Q: The target is a four helix bundle protein from Gemmatimonadota: MSAFERLDAWKVCHELVLALHRFIKSLPDSQQDDALICDVMRAAILATAKIARGSGTHHRRMFQRCVDLAAGQLGELGYHLMMAREFGVLPPEKWKEFDALRGRAVFYTFKLYISLGVSPDAGTSPDTEGEGVRDP

The starting nanobody, numbered sequentially along its chain, is: QVQLVESGGGLVQPGGSLRLSCAASRSVSSFAYWGWYRQAPGKERESVASHSSEGYIYYADSVKGRFTISRDNAKNTVYLQMNSLKPEDTAVYYCTTLLKGRREVSWGQGTQVTVSS

Predicted starting complex, target first:
């Protein structure tokens, strides 16, 4: 079992991806490649993948940055879900289901982010900004 | 910069209760997330209870049913009510927050809770 599979943030994001996938497969074939649906699925997968990628690094600061990018991806997903609802591609009851899962994923992603900022050795080196990736 | 000041810690016998307070220098409504962590001697800091602006709440399994997180927006204060305290709850307790729209995590200095006979 991979390290990321133990993370609550990953588990909730993964659950969201699976729920979205089941919904997309239930649509008529002509709708499964809809640009709004693809944007939704991509954002959800990327959020989940960012957490998994972060857990595979040996650098706690880089892990935390990946988790922050996952939180950003979940925000973008919120926008895509809203647009899918507004354009009639996503039924209101499904929007409620997925937005609730997204909100829960955000909560656990913030919890993980905060936990990763707690380092036993945070004060043993000079405070450094380090070279960070700022692209969301 | 958010300032957080914890209070309410102390020495208590097993089975007792304490209420921790965390006064914030900024409106609690500006936080996306707030919570309590604790660190026992020789252990890593762990999440105890958390609350989000969207209403999600987390409790560690070891404290479910005994601890309650709450807030008072008018006082810009977050609380942790700790009931049925056990020696295993002995730790320094830290308040933490995450600002909306930023990655700014803030921590208090901590308050000691000691549960012993």

A: All structures and outcomes here are computed rather than measured, so real binding may differ.

Q: What does mutating the nanobody's isoleucine 57 to threonine do?

A: This CDR2 residue only grazes target Phe107. Predicted affinity is lower with the mutation, so the starting design remains the current lead. Threonine makes the same marginal contact, which leaves the decline unexplained.

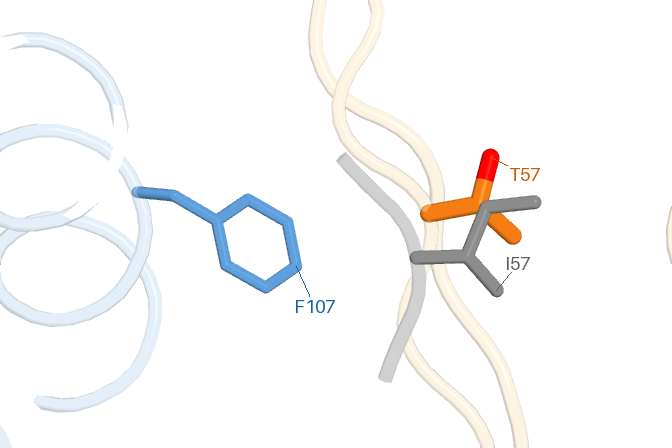
Isoleucine 57 to threonine near Phe107, with the old side chain gray, the new one orange and target residues blue. In every panel, a dashed line is a polar contact in that particular model; the text counts only contacts that most of the models share.

Q: What about serine 52 to isoleucine together with isoleucine 57 to threonine?

A: In CDR2, Ser52 rests against target Phe107, which Ile57 just brushes. The calculation favors the pair, and it becomes the current lead. Ile52 reaches target Gly103, Val106, Phe107 and Phe110, while Thr57 has no lasting contact. The pose moves, giving binder Glu54 a salt bridge to target Arg102 but costing binder Tyr37 its hydrogen bond to target Ser115. Since Thr57 alone is disfavored, the gain probably comes from isoleucine covering a hydrophobic patch.

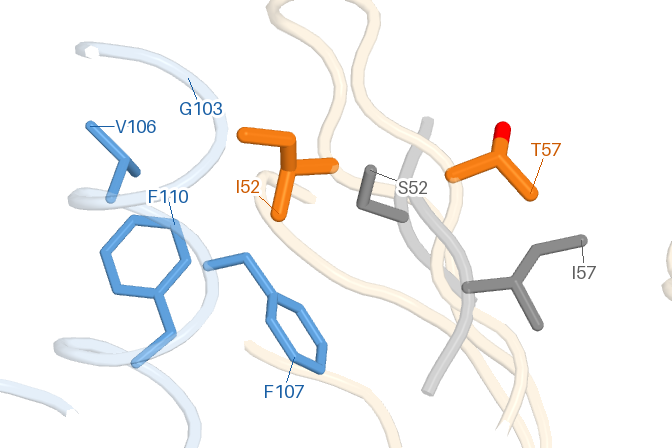
Serine 52 to isoleucine and isoleucine 57 to threonine, with target Gly103, Val106, Phe107 and Phe110.

Q: And glutamate 54 to aspartate with arginine 103 to leucine?

A: Glu54 pairs with target Arg102. In CDR3, Arg103 forms a salt bridge with target Asp68 and a backbone hydrogen bond to Tyr113, though it lies near the like-charged Arg65. This variant is far less likely to bind, by the model, and has no reliable pose. Aspartate shortens one charged side chain and leucine removes another, so both bridges may suffer.

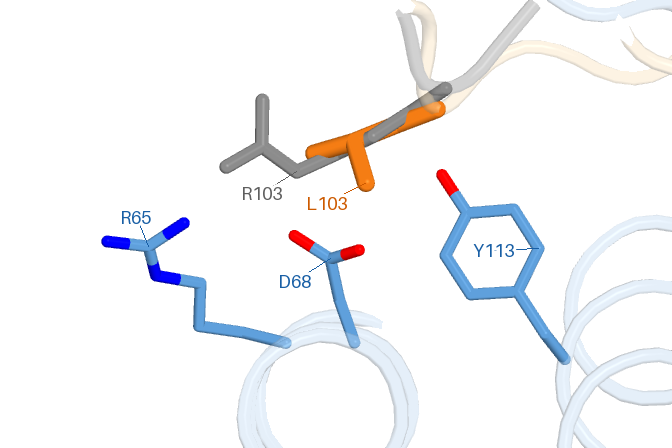
Arginine 103 to leucine, overlaid on the earlier pose beside target Arg65, Asp68 and Tyr113.

Q: How do tyrosine 33 to methionine and serine 50 to threonine fare?

A: Tyr33 in CDR1 lies against target Phe107, Phe110 and Ile114, and Ser50 in CDR2 now hardly reaches Phe107. Predicted affinity rises, and both mutations are carried forward. Met33 keeps Phe110 and Ile114, while Thr50 packs against Phe107. As the nanobody resettles, its Ile52 and Tyr56 leave Phe107, and Tyr56 gains a hydrogen bond to target Asp99. A flexible methionine and an added methyl group may fit this surface better, but their contributions cannot be separated.

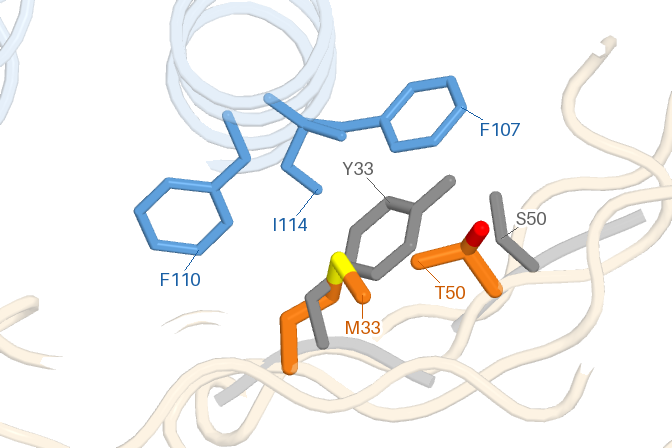
Tyrosine 33 to methionine and serine 50 to threonine, with target Phe107, Phe110 and Ile114.

Q: What happens with alanine 32 to leucine and tyrosine 56 to arginine?

A: Ala32 in CDR1 touches target Phe110. Tyr56 in CDR2 covers target Asp99, Ala100 and Gly103, hydrogen bonding to the first two. The calculation strongly disfavors this step. Leu32 still meets Phe110 and Arg56 forms a salt bridge with Asp99, but the pose changes and binder Ile52 loses target Gly103 and Val106. The new charge pair apparently cannot offset the lost packing, though either mutation could be responsible.

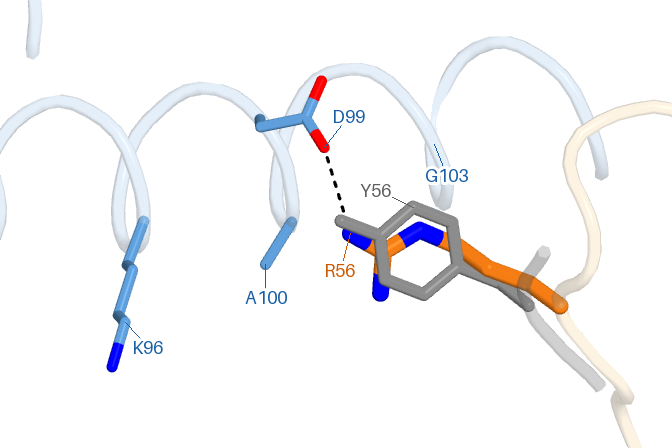
Tyrosine 56 to arginine, with target Lys96, Asp99, Ala100 and Gly103.

Q: What about glutamate 54 to methionine?

A: Glu54 supplies CDR2's salt bridge to target Arg102. Predicted affinity falls sharply, and the model cannot place the nanobody with confidence. Methionine has similar length but no charge, which suggests that the bridge matters. The earlier aspartate variant fits a need for reach as well, although it carries a second mutation.

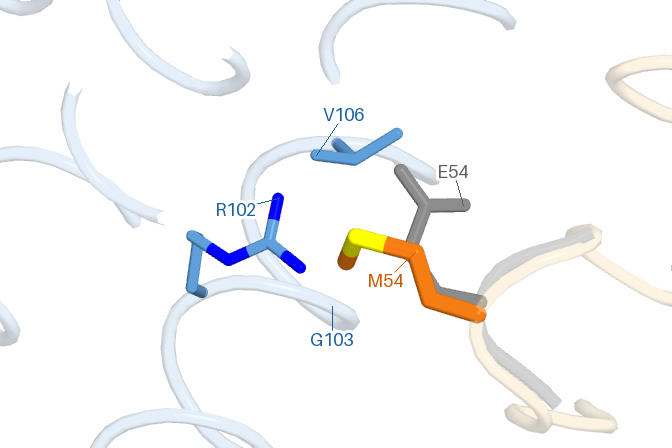
Glutamate 54 to methionine, overlaid on the earlier pose beside target Arg102, Gly103 and Val106.

Q: Suppose isoleucine 52 goes to valine and leucine 98 to methionine?

A: Ile52 contacts target Gly103, Val106 and Phe110, while Leu98 in CDR3 contacts Phe110 and Tyr113. By the model, binding becomes much less likely, with no dependable pose. Both replacements are hydrophobic, so shape may be the issue: valine is shorter, and methionine is unbranched and more flexible.

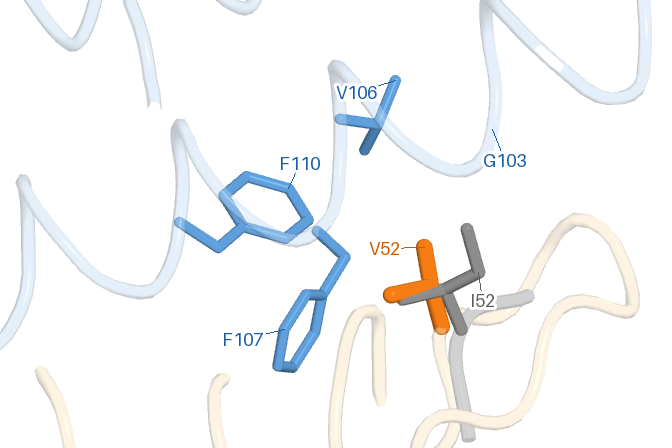
Isoleucine 52 to valine, with target Gly103, Val106, Phe107 and Phe110.

Q: And tyrosine 58 to valine with arginine 103 to histidine?

A: Tyr58 in CDR2 packs against target Arg104 and Phe107 and hydrogen bonds to the backbone of Gly103 and Arg104. Binder Arg103 has no persistent contact in the current lead. The pair is heavily disfavored by the calculation, and its placement is uncertain. Losing a broad ring against the helix is a plausible cause, but histidine may contribute too.

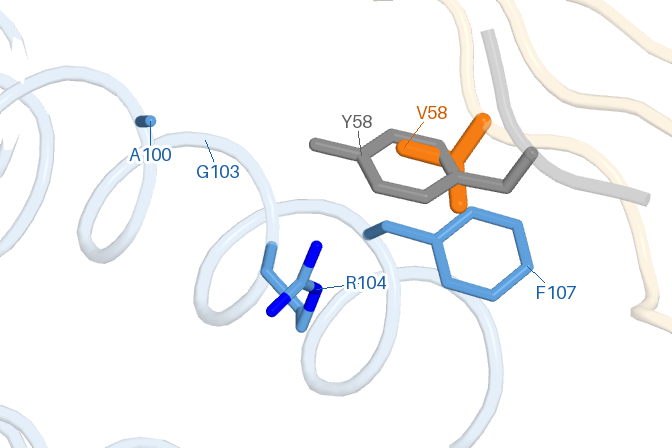
Tyrosine 58 to valine, with target Ala100, Gly103, Arg104 and Phe107.

Q: What does leucine 98 to isoleucine do?

A: Leu98 sits against target Phe110 and Tyr113. The variant is more likely to bind, by the model, and takes over as the current lead. Ile98 keeps Phe110 and trades Tyr113 for Ile114. The pose adjusts, bringing binder Arg45 onto target Pro120 and binder Arg103 onto Phe110. With size unchanged, branching closer to the backbone probably suits this patch.

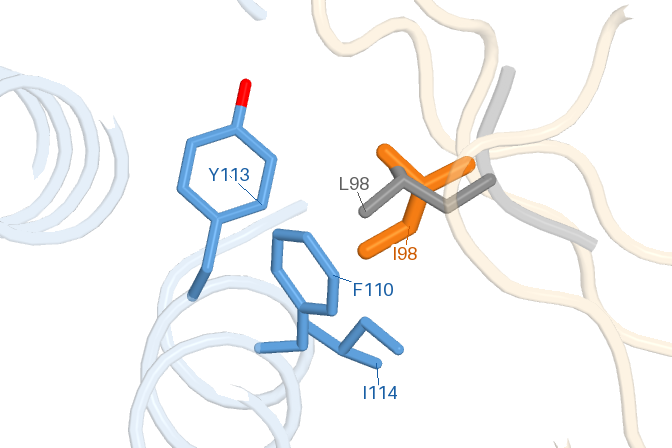
Leucine 98 to isoleucine, with target Phe110, Tyr113 and Ile114.

Q: How about tyrosine 56 to valine and isoleucine 98 to methionine?

A: Tyr56 hydrogen bonds to target Asp99 and covers Ala100 and Gly103, while Ile98 meets Phe110 and Ile114. Predicted affinity is far lower, and no trustworthy pose emerges. Valine lacks both ring and hydroxyl, and methionine gives up branching. Either could hurt, since Met98 has only appeared alongside another mutation.

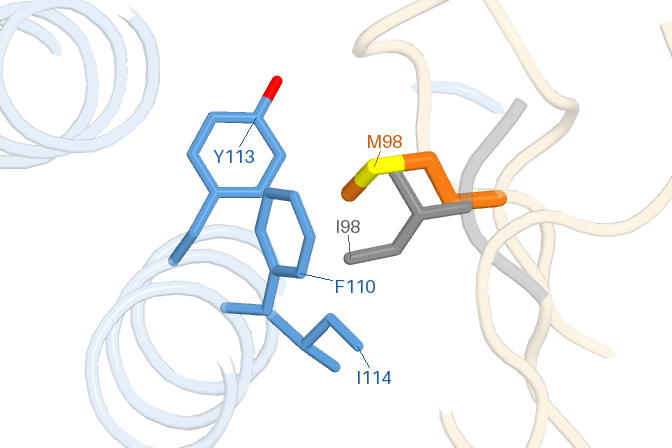
Isoleucine 98 to methionine, with target Phe110, Tyr113 and Ile114.

Q: What is the effect of valine 105 to alanine?

A: This CDR3 valine nestles against target Tyr113 and Ile114. With alanine the nanobody is much less likely to bind, by the model, and its position is unresolved. Removing two methyl groups probably leaves a gap in the hydrophobic packing.

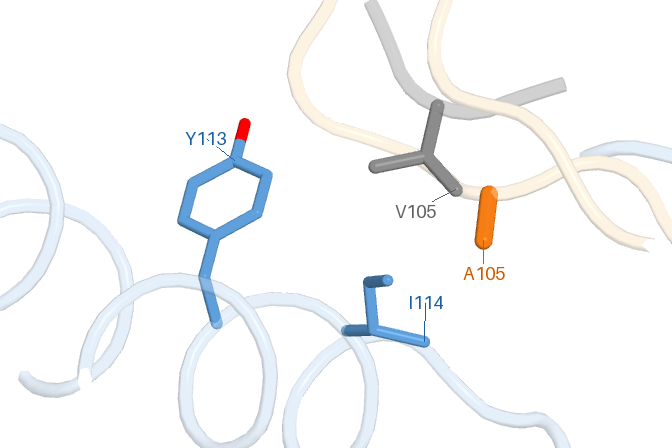
Valine 105 to alanine, with target Tyr113 and Ile114.

Q: And tyrosine 58 to phenylalanine?

A: Tyr58 rests on target Arg104 and Phe107, with hydrogen bonds to the backbone of Gly103 and Arg104. The mutation is favored by the calculation and joins the current lead. Phe58 packs against all three residues without those bonds, and binder Arg103 leaves target Phe110. The ring seems to be the useful part, perhaps because the hydroxyl's bonds do not repay the cost of shedding water.

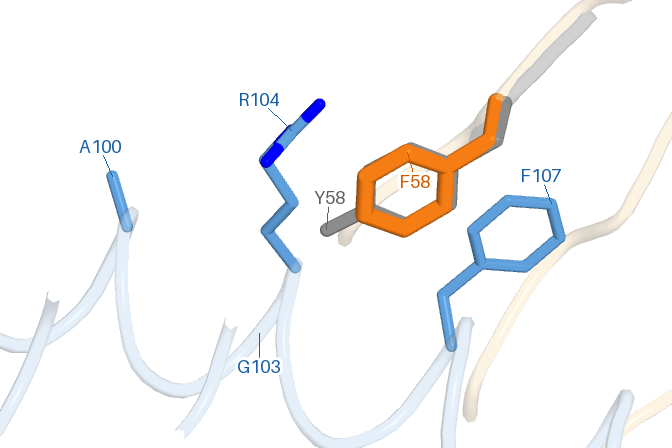
Tyrosine 58 to phenylalanine, with target Ala100, Gly103, Arg104 and Phe107.

Q: What about threonine 96 to serine with arginine 103 to glutamate?

A: Thr96 in CDR3 only skims target Ile114. Binder Arg103 again pairs with target Asp68 and hydrogen bonds through its backbone to Tyr113. Predicted affinity drops steeply, without a credible pose. Glutamate would put a negative charge beside Asp68, a likely source of repulsion, though serine's part is not isolated.

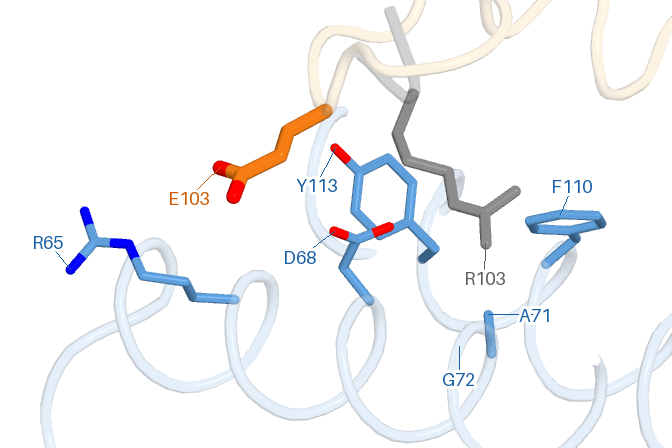
Arginine 103 to glutamate, with target Arg65, Asp68, Ala71, Gly72, Phe110 and Tyr113.

Q: How do isoleucine 98 to serine and arginine 102 to leucine turn out?

A: Ile98 packs against target Phe110 and Ile114, whereas the binder's Arg102 in CDR3 scarcely reaches Tyr113. The calculation disfavors the pair by a wide margin. In a shifted pose, Leu102 touches target Asp68, Ala71, Thr109, Phe110 and Tyr113, but Ser98 holds no stable contact. Binder Ala32 loses Phe110, and Met33 and Tyr37 lose Ile114. The new contacts may simply not compensate for a loosened hydrophobic core.

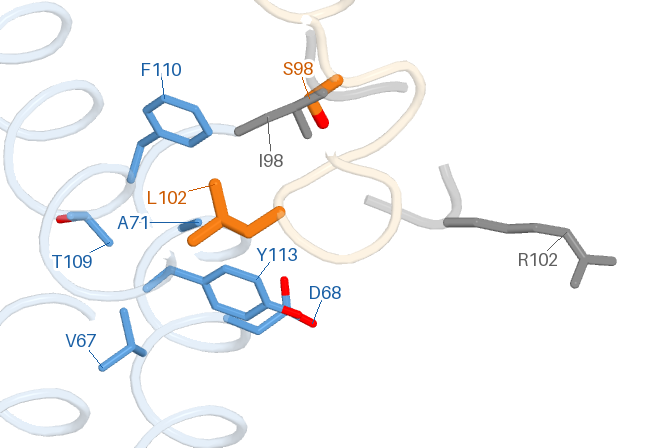
Arginine 102 to leucine and isoleucine 98 to serine, with the old binder overlaid on the new pose near target Asp68, Ala71, Phe110 and Tyr113.

Q: What does arginine 103 to tyrosine do?

A: Binder Arg103 lies against target Asp68 and Tyr113, forming a salt bridge with the aspartate. Predicted affinity is much lower with tyrosine. Tyr103 keeps the backbone hydrogen bond to Tyr113 and adds contacts with target Ala71 and Phe110, but the bridge is gone. The pose also moves, and binder Tyr56 loses its hydrogen bond to the target Ala100 backbone. Positive charge probably matters here, consistent with the leucine, histidine and glutamate variants.

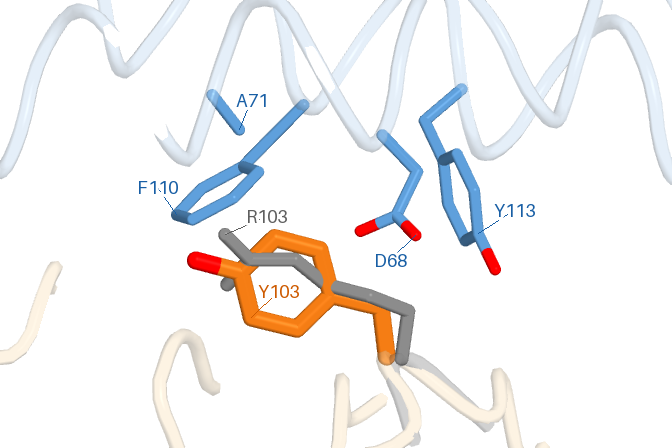
Arginine 103 to tyrosine, with the old binder overlaid on the new pose beside target Asp68, Ala71, Phe110 and Tyr113.

Q: Which design is best overall?

A: The one carrying Met33, Thr50, Ile52, Thr57, Phe58 and Ile98. Its interface is confidently modelled, and its predicted affinity is far higher than the starting nanobody's: QVQLVESGGGLVQPGGSLRLSCAASRSVSSFAMWGWYRQAPGKERESVATHISEGYTFYADSVKGRFTISRDNAKNTVYLQMNSLKPEDTAVYYCTTILKGRREVSWGQGTQVTVSS

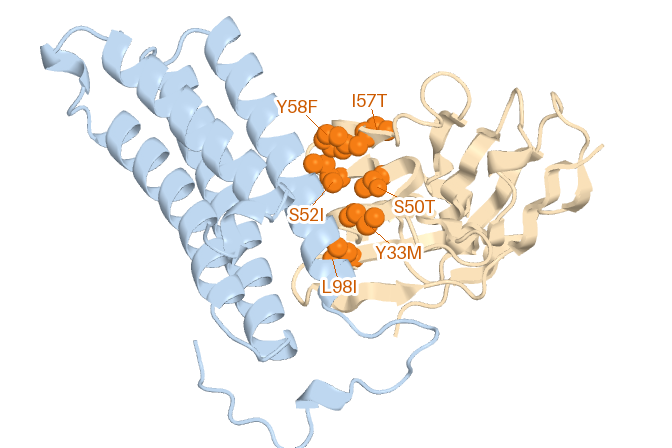
The whole final complex, with the target pale blue, the binder pale orange and side chains that differ from the start as orange spheres.

Q: What does this target want from a binder?

A: The predictions favor close hydrophobic cover of the helix face bearing target Gly103, Val106, Phe107, Phe110, Tyr113 and Ile114. On the binder, that means branched side chains at Ile52, Ile98 and Val105, an aromatic ring without a hydroxyl at position 58, and Met33 together with Thr50.

Around that core, they favor binder Glu54 facing target Arg102, binder Arg103 facing target Asp68, and binder Tyr56 hydrogen bonding to target Asp99. They argue against removing those charges, shrinking the core side chains or trading central packing for extra contacts at the edge. The evidence is clearest at binder positions 54, 58, 98, 103 and 105, where single mutations isolate the effect.